The starting design is an 87-residue minibinder of three helices, set against cytochrome c' from Allochromatium vinosum. Its third helix lies along the target's helices, while its second runs alongside and reaches the neighboring loops. Every structure and outcome here comes from computational prediction, and none has been measured in an experiment.

Target sequence: AGLSPEEQIETRQAGYEFMGWNMGKIKANLEGEYNAAQVEAAANVIAAIANSGMGALYGPGTDKNVGDVKTRVKPEFFQNMEDVGKIAREFVGAANTLAEVAATGEAEAVKTAFGDVGAACKSCHEKYRAK

Starting design: MEELRRMAAEFEARLAELERQVDAAETEAEKDRLEQEQDDVADQMIVFFDRFEEENKDDPERYRTVKVADGMLWIFLFIVYVKLDNK

In silico complex, binder last:
């Protein structure tokens, strides 16, 4: 069954929050004592969510607040979905690489792959935040 | 590269403070102000790192160092943004 617009917004927000929590764990490990098992687990979660088909959560009516559910996603995002799709695939690729590299246990390689995930985030922000 | 380390540390500190403020925010007015402040930090990061990337593009090792630092800060920005978006 399809999700209502309210459910779509809530679900994508939950997905991003869970990814962010795991990104925070990787960041902390890179800045402190490195726990390879924790980093690998976090990277696998990020990749799984990135590959989960989140594009389905941006359907009609989700470009604005719905009832009590709020969204701060900017209008340009919805007006440029082909390009958003390209950037999303770049993010997925970076996330997949991060998970593969994290499995090696090599912190410097993870730092580089993690930076590439950040570059994908930067690309979306540069194009789709209203000024 | 000393300037890179100094500025990256400065951006990190600004993002850490912003995160604390986001955690404490209770009103829409506070959230709107924090969103604007986040946008300001992002704009300043773009200006600084785009310049440093260009200045170092002919030195592959320094170029990669600049790119990694930029990406790490954008991850932090994303984490804070997601927290603000969900409040």
């Amino acid at each position: 069954a399809g999700l209502s617009p309210e459910e779509q917004i809530e679900t994508r927000q939950a997905g991003y929050e869970f990814m962010g929590w795991n990104m925070g764990k990787i960041k902390a490990n890179l800045e402190g004592e490195y726990n390879a098992a924790q980093v690998e687990a976090a990277a696998n979660v990020i990749a799984a969510i990135a590959n989960s088909g989140m594009g389905a959560l941006y359907g009609p009516g989700t470009d604005k607040n719905v009832g009590d559910v709020k969204t701060r996603v900017k209008p340009e995002f919805f007006q440029n979905m082909e390009d958003v799709g390209k950037i999303a695939r770049e993010f997925v690729g970076a996330a997949n690489t991060l998970a593969e590299v994290a499995a090696t246990g090599e912190a410097e390689a993870v730092k580089t792959a993690f930076g590439d995930v950040g570059a994908a985030c930067k690309s979306c922000h540069e194009k789709y935040r209203a000024k | 590269m000393e300037e890179l380390r100094r500025m990256a540390a400065e951006f990190e500190a600004r993002l850490a403070e912003l995160e604390r403020q986001v955690d404490a925010a209770e009103t829409e007015a506070e959230k709107d102000r924090l969103e604007q402040e986040q946008d300001d930090v992002a704009d300043q990061m773009i200006v600084f790192f785009d310049r440093f990337e260009e200045e170092n593009k002919d030195d592959p090792e320094r170029y990669r160092t600049v790119k990694v630092a930029d990406g790490m800060l954008w991850i932090f920005l994303f984490i804070v943004y997601v927290k603000l978006d969900n409040k």

On binder helix 3, M72, W74, I75, F78, I79 and V82 cover a largely nonpolar patch that includes target Y16, G20, M23, F114, G118 and C121. Glycines have no side chains, so they leave hollows that large binder residues can fill. Around this patch, acidic binder residues, mostly from helix 2, pair with the target's lysines and arginines. Each step is compared with the working design, the best variant up to that point. Residues belong to the binder unless marked as the target's.

Step 1, E12->D/D39->Y/D43->E, ranks far worse. The original residues form salt bridges with target K27, R129 and K131, respectively. Disturbing these together may loosen the rim of the interface, but the variant cannot be placed reliably, so its contacts offer no explanation.

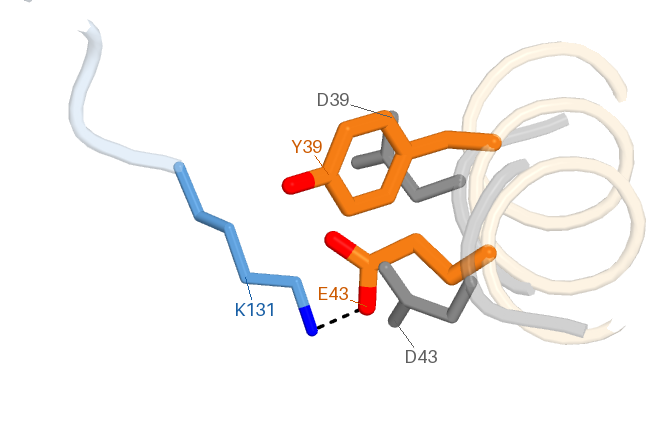
D39->Y and D43->E near target K131, with the old binder laid onto the new pose, old side chains in gray, new ones in orange and target residues in blue. Throughout, dashed lines are the polar contacts of just the one model drawn; the text counts only contacts that most of the models share.

Step 2 tries D39->Y/V68->E/M72->T, and the modelled interaction gets much weaker. In the starting design, V68 rests against target K111, and M72 against target L30 and F114. Polar replacements may cost that packing while the salt bridge from D39 is also removed, though the new pose is too uncertain to tell.

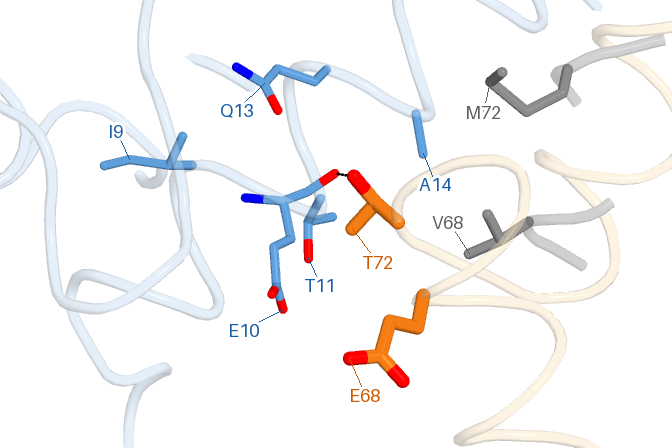
M72->T and V68->E, with the old binder laid onto the new pose and target I9, E10, T11, Q13 and A14 drawn.

In step 3, E35->L/D39->Y/D70->S ranks far better and becomes the working design. On helix 2, Y39 trades a salt bridge with target R129 for packing against target K74 and R129, plus a backbone hydrogen bond to that arginine. L35 gives up the salt bridges of E35 and only grazes target R72, while S70 on helix 3 lets go of target K122. Elsewhere, L84 and D85 gain backbone hydrogen bonds to target R72. Packing and backbone pairing may suit these loops better than a crowd of acids. Y39 was also in both earlier variants, so it does not secure the gain regardless of its company.

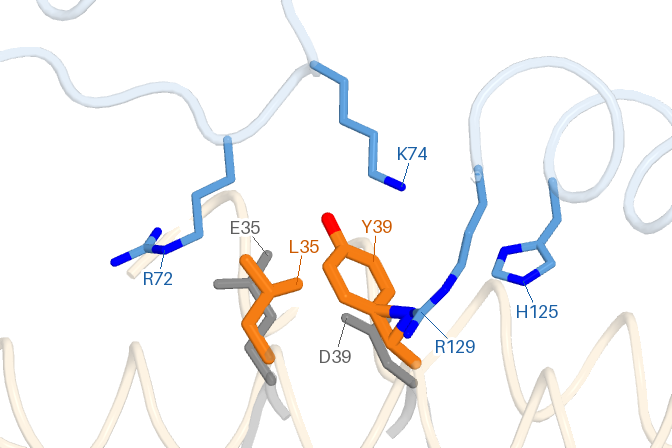
D39->Y and E35->L beside target R72, K74, H125 and R129.

Step 4, E12->D/Q38->L/I46->S/V68->E, is computed to be favorable, and all four replacements carry forward. E68, on helix 3, keeps the contact with target K111 and also packs against and hydrogen-bonds to target T112. S46 forms a hydrogen bond with target E126, which the isoleucine only brushed. D12 retains the salt bridge to target K27, and L38 stays off the interface. The new polar contacts are a plausible source of the gain, though neither is tested alone.

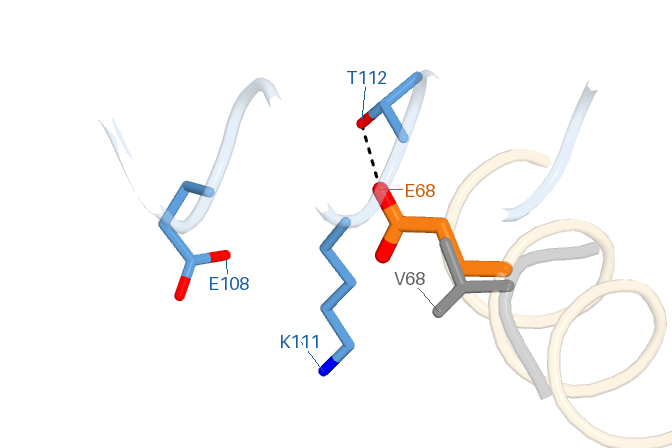
V68->E with target E108, K111 and T112.

With D43->E/M72->T/V82->A, step 5 ranks about the same, and the working design stays. E43 loses the salt bridge that D43 now makes with target R129. T72 keeps target K27 but no longer reaches target L30 or F114, and A82 keeps target Y16 but not E17. Small side chains appear sufficient at these edges of the patch, although a new salt bridge from D40 to target K131 may compensate.

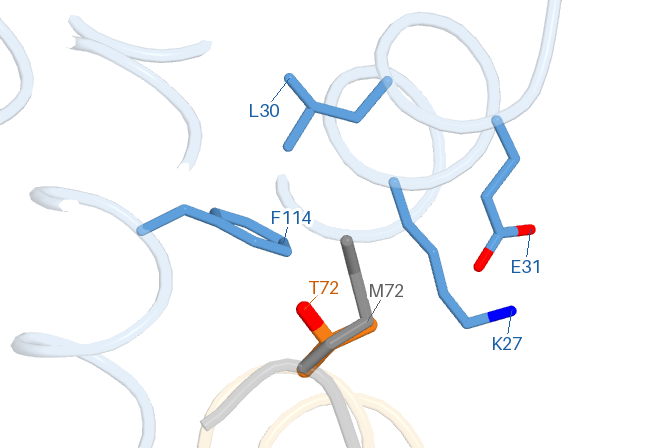
M72->T with target K27, L30, E31 and F114.

Step 6, V41->A/D43->E/M72->T, is predicted to be harmless but no real help, and is not kept. Position 41 on helix 2 has no lasting target contact in either form. E43 and T72 shed the same contacts as before, which again suggests that the methionine's long reach is dispensable.

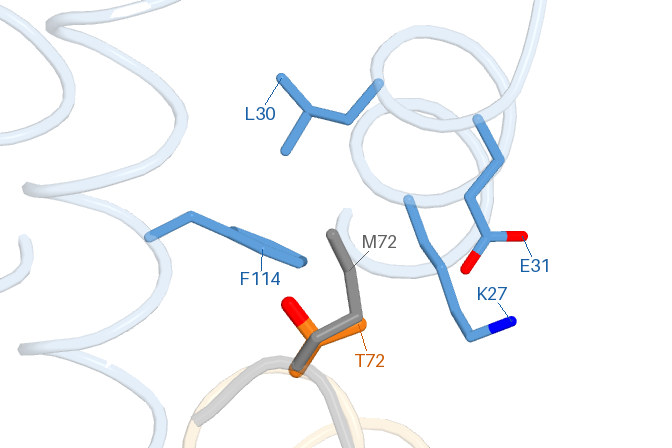
M72->T shown against target K27, L30, E31 and F114.

Step 7 brings Y39->F/L77->T/Y81->W/V82->Y and ranks worse. F39 lacks the tyrosine hydroxyl and loses the hydrogen bond to the backbone of target A130, while T77 loses the leucine's contact with target H125. The larger W81 and Y82 find new packing, but F78 comes away from target C121, and I79 from target G20 and M23. Bulk near the end of helix 3 may lift its middle off the patch.

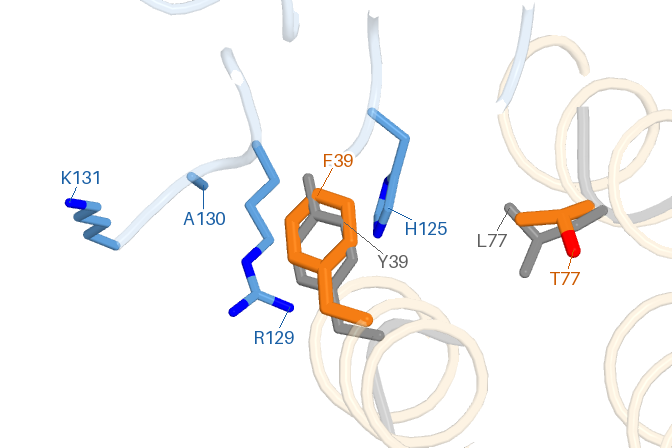
Y39->F and L77->T near target H125, R129, A130 and K131.

For step 8, D50->Y/E68->Y/I75->L is computed to be strongly unfavorable. D50 had paired with target K122, E68 had hydrogen-bonded to target T112, and I75 had sat among target M23, F114, V117 and G118. Leucine branches differently and might fit that site poorly, but with no dependable pose the loss cannot be assigned to any one replacement.

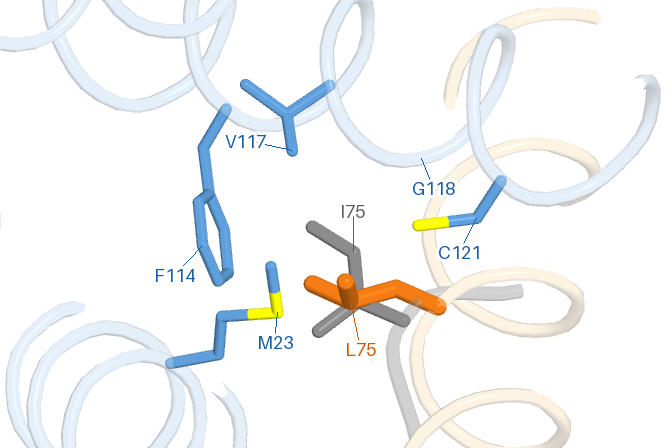
I75->L with target M23, F114, V117, G118 and C121.

Step 9 makes Y81->W/V82->F/D85->L/N86->K at the end of helix 3, and the modelled interaction gets weaker. L85 lies against target R72 without the backbone hydrogen bonds of D85, and neighboring L84 loses its own. K86 gains a salt bridge with target E17 but leaves target Q13. W81 and F82 add packing, which apparently does not repay the lost hydrogen bonds.

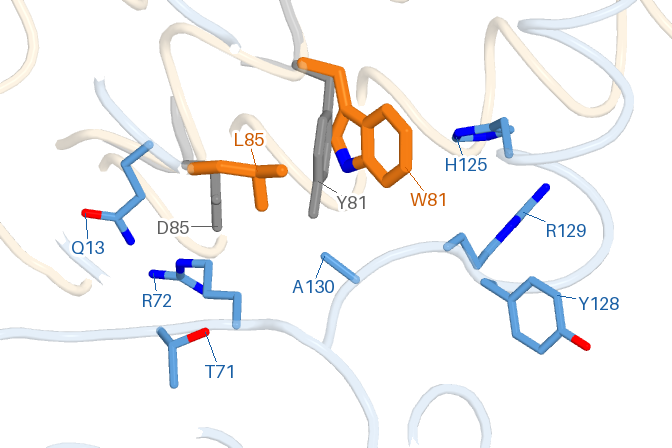
D85->L and Y81->W among target Q13, R72, H125, R129 and nearby residues.

Step 10, A42->S/G71->S/I79->N, is predicted to be very harmful. S71 and N79 hydrogen-bond to the backbone of target G115 and G20, respectively, but N79 lacks the isoleucine's contact with target M23. On helix 2, S42 hardly reaches target H125, where the alanine had packed. Burying polar groups means stripping away their water, and here that probably costs more than the new bonds return.

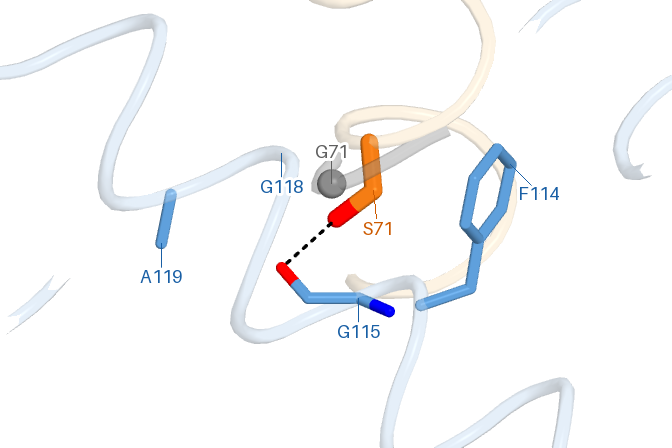
G71->S opposite target F114, G115, G118 and A119.

In step 11, D43->E/E68->D/M72->W/I75->T ranks far worse. W72 spreads over more of the target than methionine did. T75, however, gives up target M23 and V117 while forming hydrogen bonds to the target backbone. D68 loses the hydrogen bond to target T112, and E43 the salt bridge to target R129. A smaller, polar residue in the middle of the patch is a likely contributor, though it is not isolated.

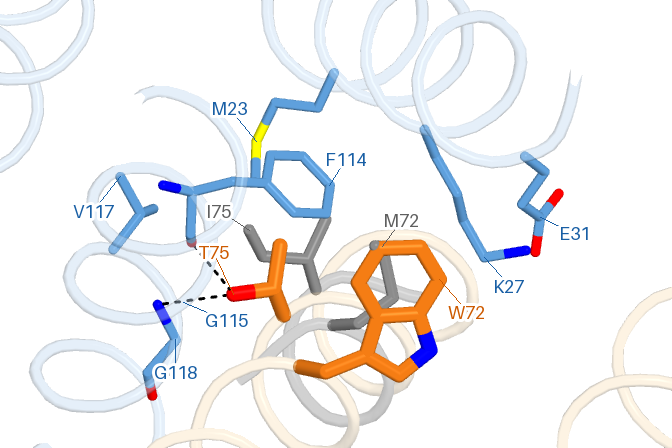
M72->W and I75->T with target M23, K27, F114, V117 and their neighbors.

Step 12, Y39->H/D43->E/E68->D, is computed to be unfavorable. H39 holds only target R129, whereas the tyrosine also covered target H125, A130 and K131. The shorter D68 touches target K111 but misses T112. E43 keeps its salt bridge this time, so reduced reach at positions 39 and 68 seems the likelier cause.

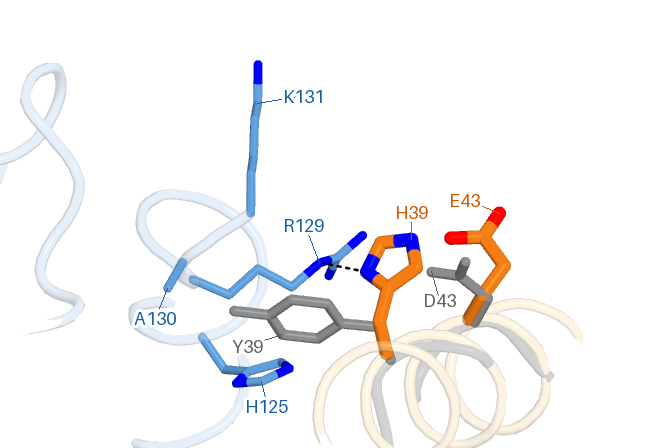
Y39->H and D43->E beside target H125, R129, A130 and K131.

Under Y39->Q/L77->S/K87->E in step 13, the modelled interaction gets far weaker. Like histidine, Q39 keeps only target R129, and S77 leaves target H125. At the binder's tail, E87 gains a salt bridge with target R12 and hydrogen bonds to target Q13 and T71. These additions seem unable to offset the packing lost around target H125.

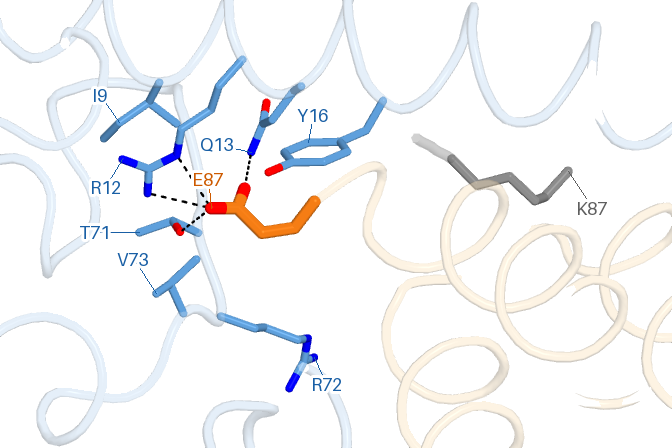
K87->E near target R12, Q13, T71 and V73, with the old binder laid onto the new pose.

Step 14, Y63->D/M72->T/V82->A, ranks slightly better and replaces the working design. Position 63 on helix 3 makes no stable target contact before or after. T72 and A82 trim their contacts as in step 5, while F78 gains packing against target G20 and D85 against target Q13. This variant differs from that of step 5 only by having D63 and retaining D43, and the contacts do not clearly explain its small advantage.

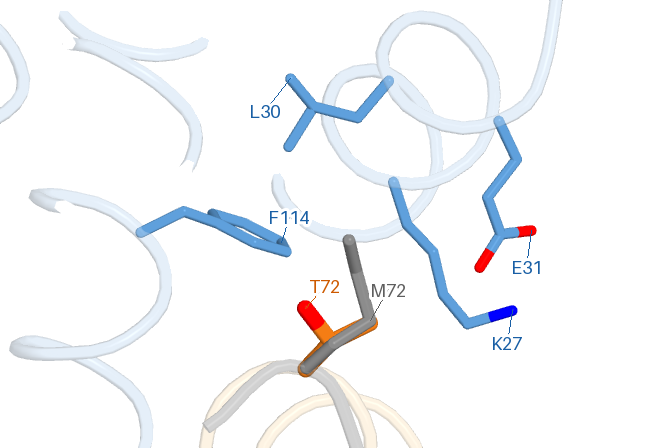
M72->T alongside target K27, L30, E31 and F114.

Step 15 introduces D32->E/G71->A/F76->E/D85->E and is predicted to be strongly harmful. E85 adds hydrogen bonds around target Q13 and R72, and E32 stays clear of the target. E76 scarcely meets target K27 despite its opposite charge, whereas the phenylalanine had packed against it. A71 puts a methyl group against target G115. Lost aromatic packing, crowding where the helices pass close together, or both could account for the drop.

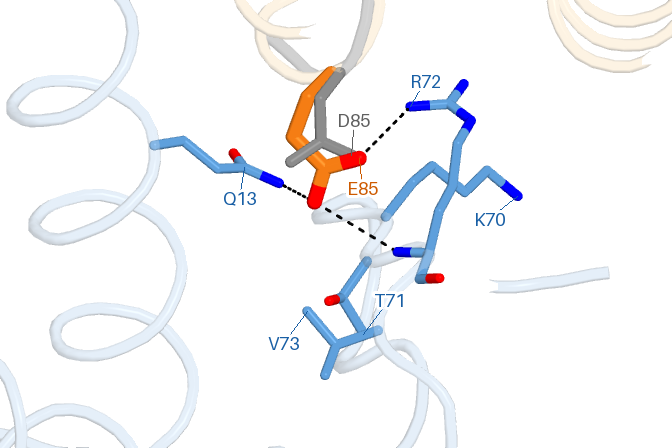
D85->E with target Q13, K70, T71, R72 and V73.

In step 16, S46->N/W74->A/F78->L ranks far worse. S46 had only skimmed target E126, but W74 had covered target G118, K122 and H125, and F78 had covered target Y16, G20, M23 and C121. Removing both aromatics probably hollows out the core of the interface, although no trustworthy pose is available to show it.

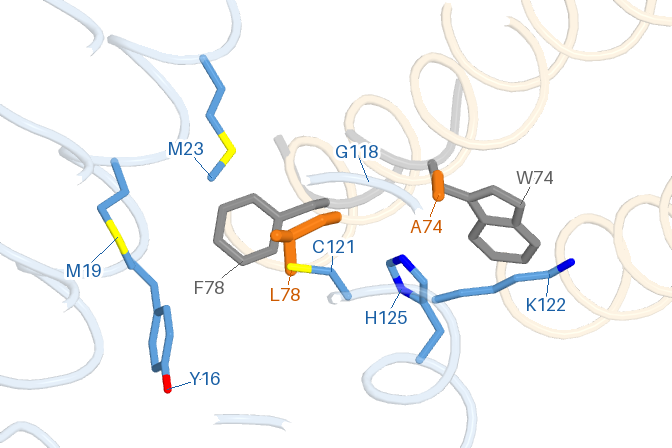
F78->L and W74->A with target Y16, M23, G118, C121, K122 and H125.

The best design overall comes from step 14. It combines the replacements of steps 3, 4 and 14, ranks far better than the start, and has a confidently predicted interface.

Final design: MEELRRMAAEFDARLAELERQVDAAETEAEKDRLLQELYDVADQMSVFFDRFEEENKDDPERDRTVKEASGTLWIFLFIVYAKLDNK

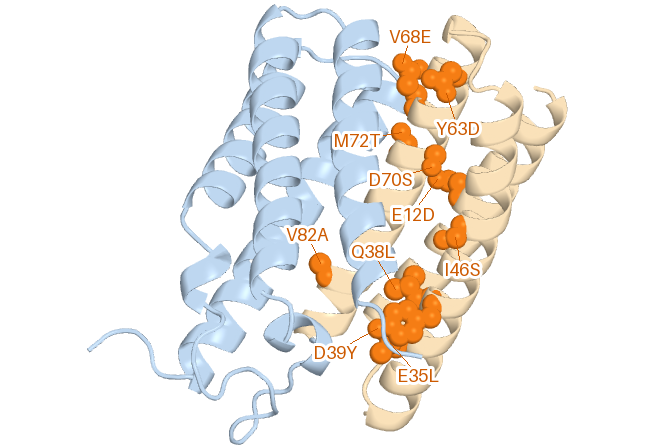
The whole final complex, with the target in pale blue, the binder in pale orange and side chains that differ from the start as orange spheres.

Against this target, the predictions favor a nonpolar face on helix 3: aromatics at 74, 76 and 78, isoleucines at 75 and 79, leucine at 77, and glycine at 71 opposite target G115. Positions 72 and 82 can be small. On helix 2, they favor tyrosine at 39 and alanine at 42 by target H125 and R129, in a design that also drops the acids at 35 and 70. The rim suits polar side chains of suitable length: E68 for target T112, D85 and N86 for target Q13, E17 and R72, and aspartates at 12, 43 and 50 for target K27, R129 and K122. Because the replacements came in groups, each preference is an inference. The predictions weigh against making the core polar or smaller, enlarging position 71, placing bulky aromatics at both 81 and 82, and giving up central packing for extra hydrogen bonds at the edge.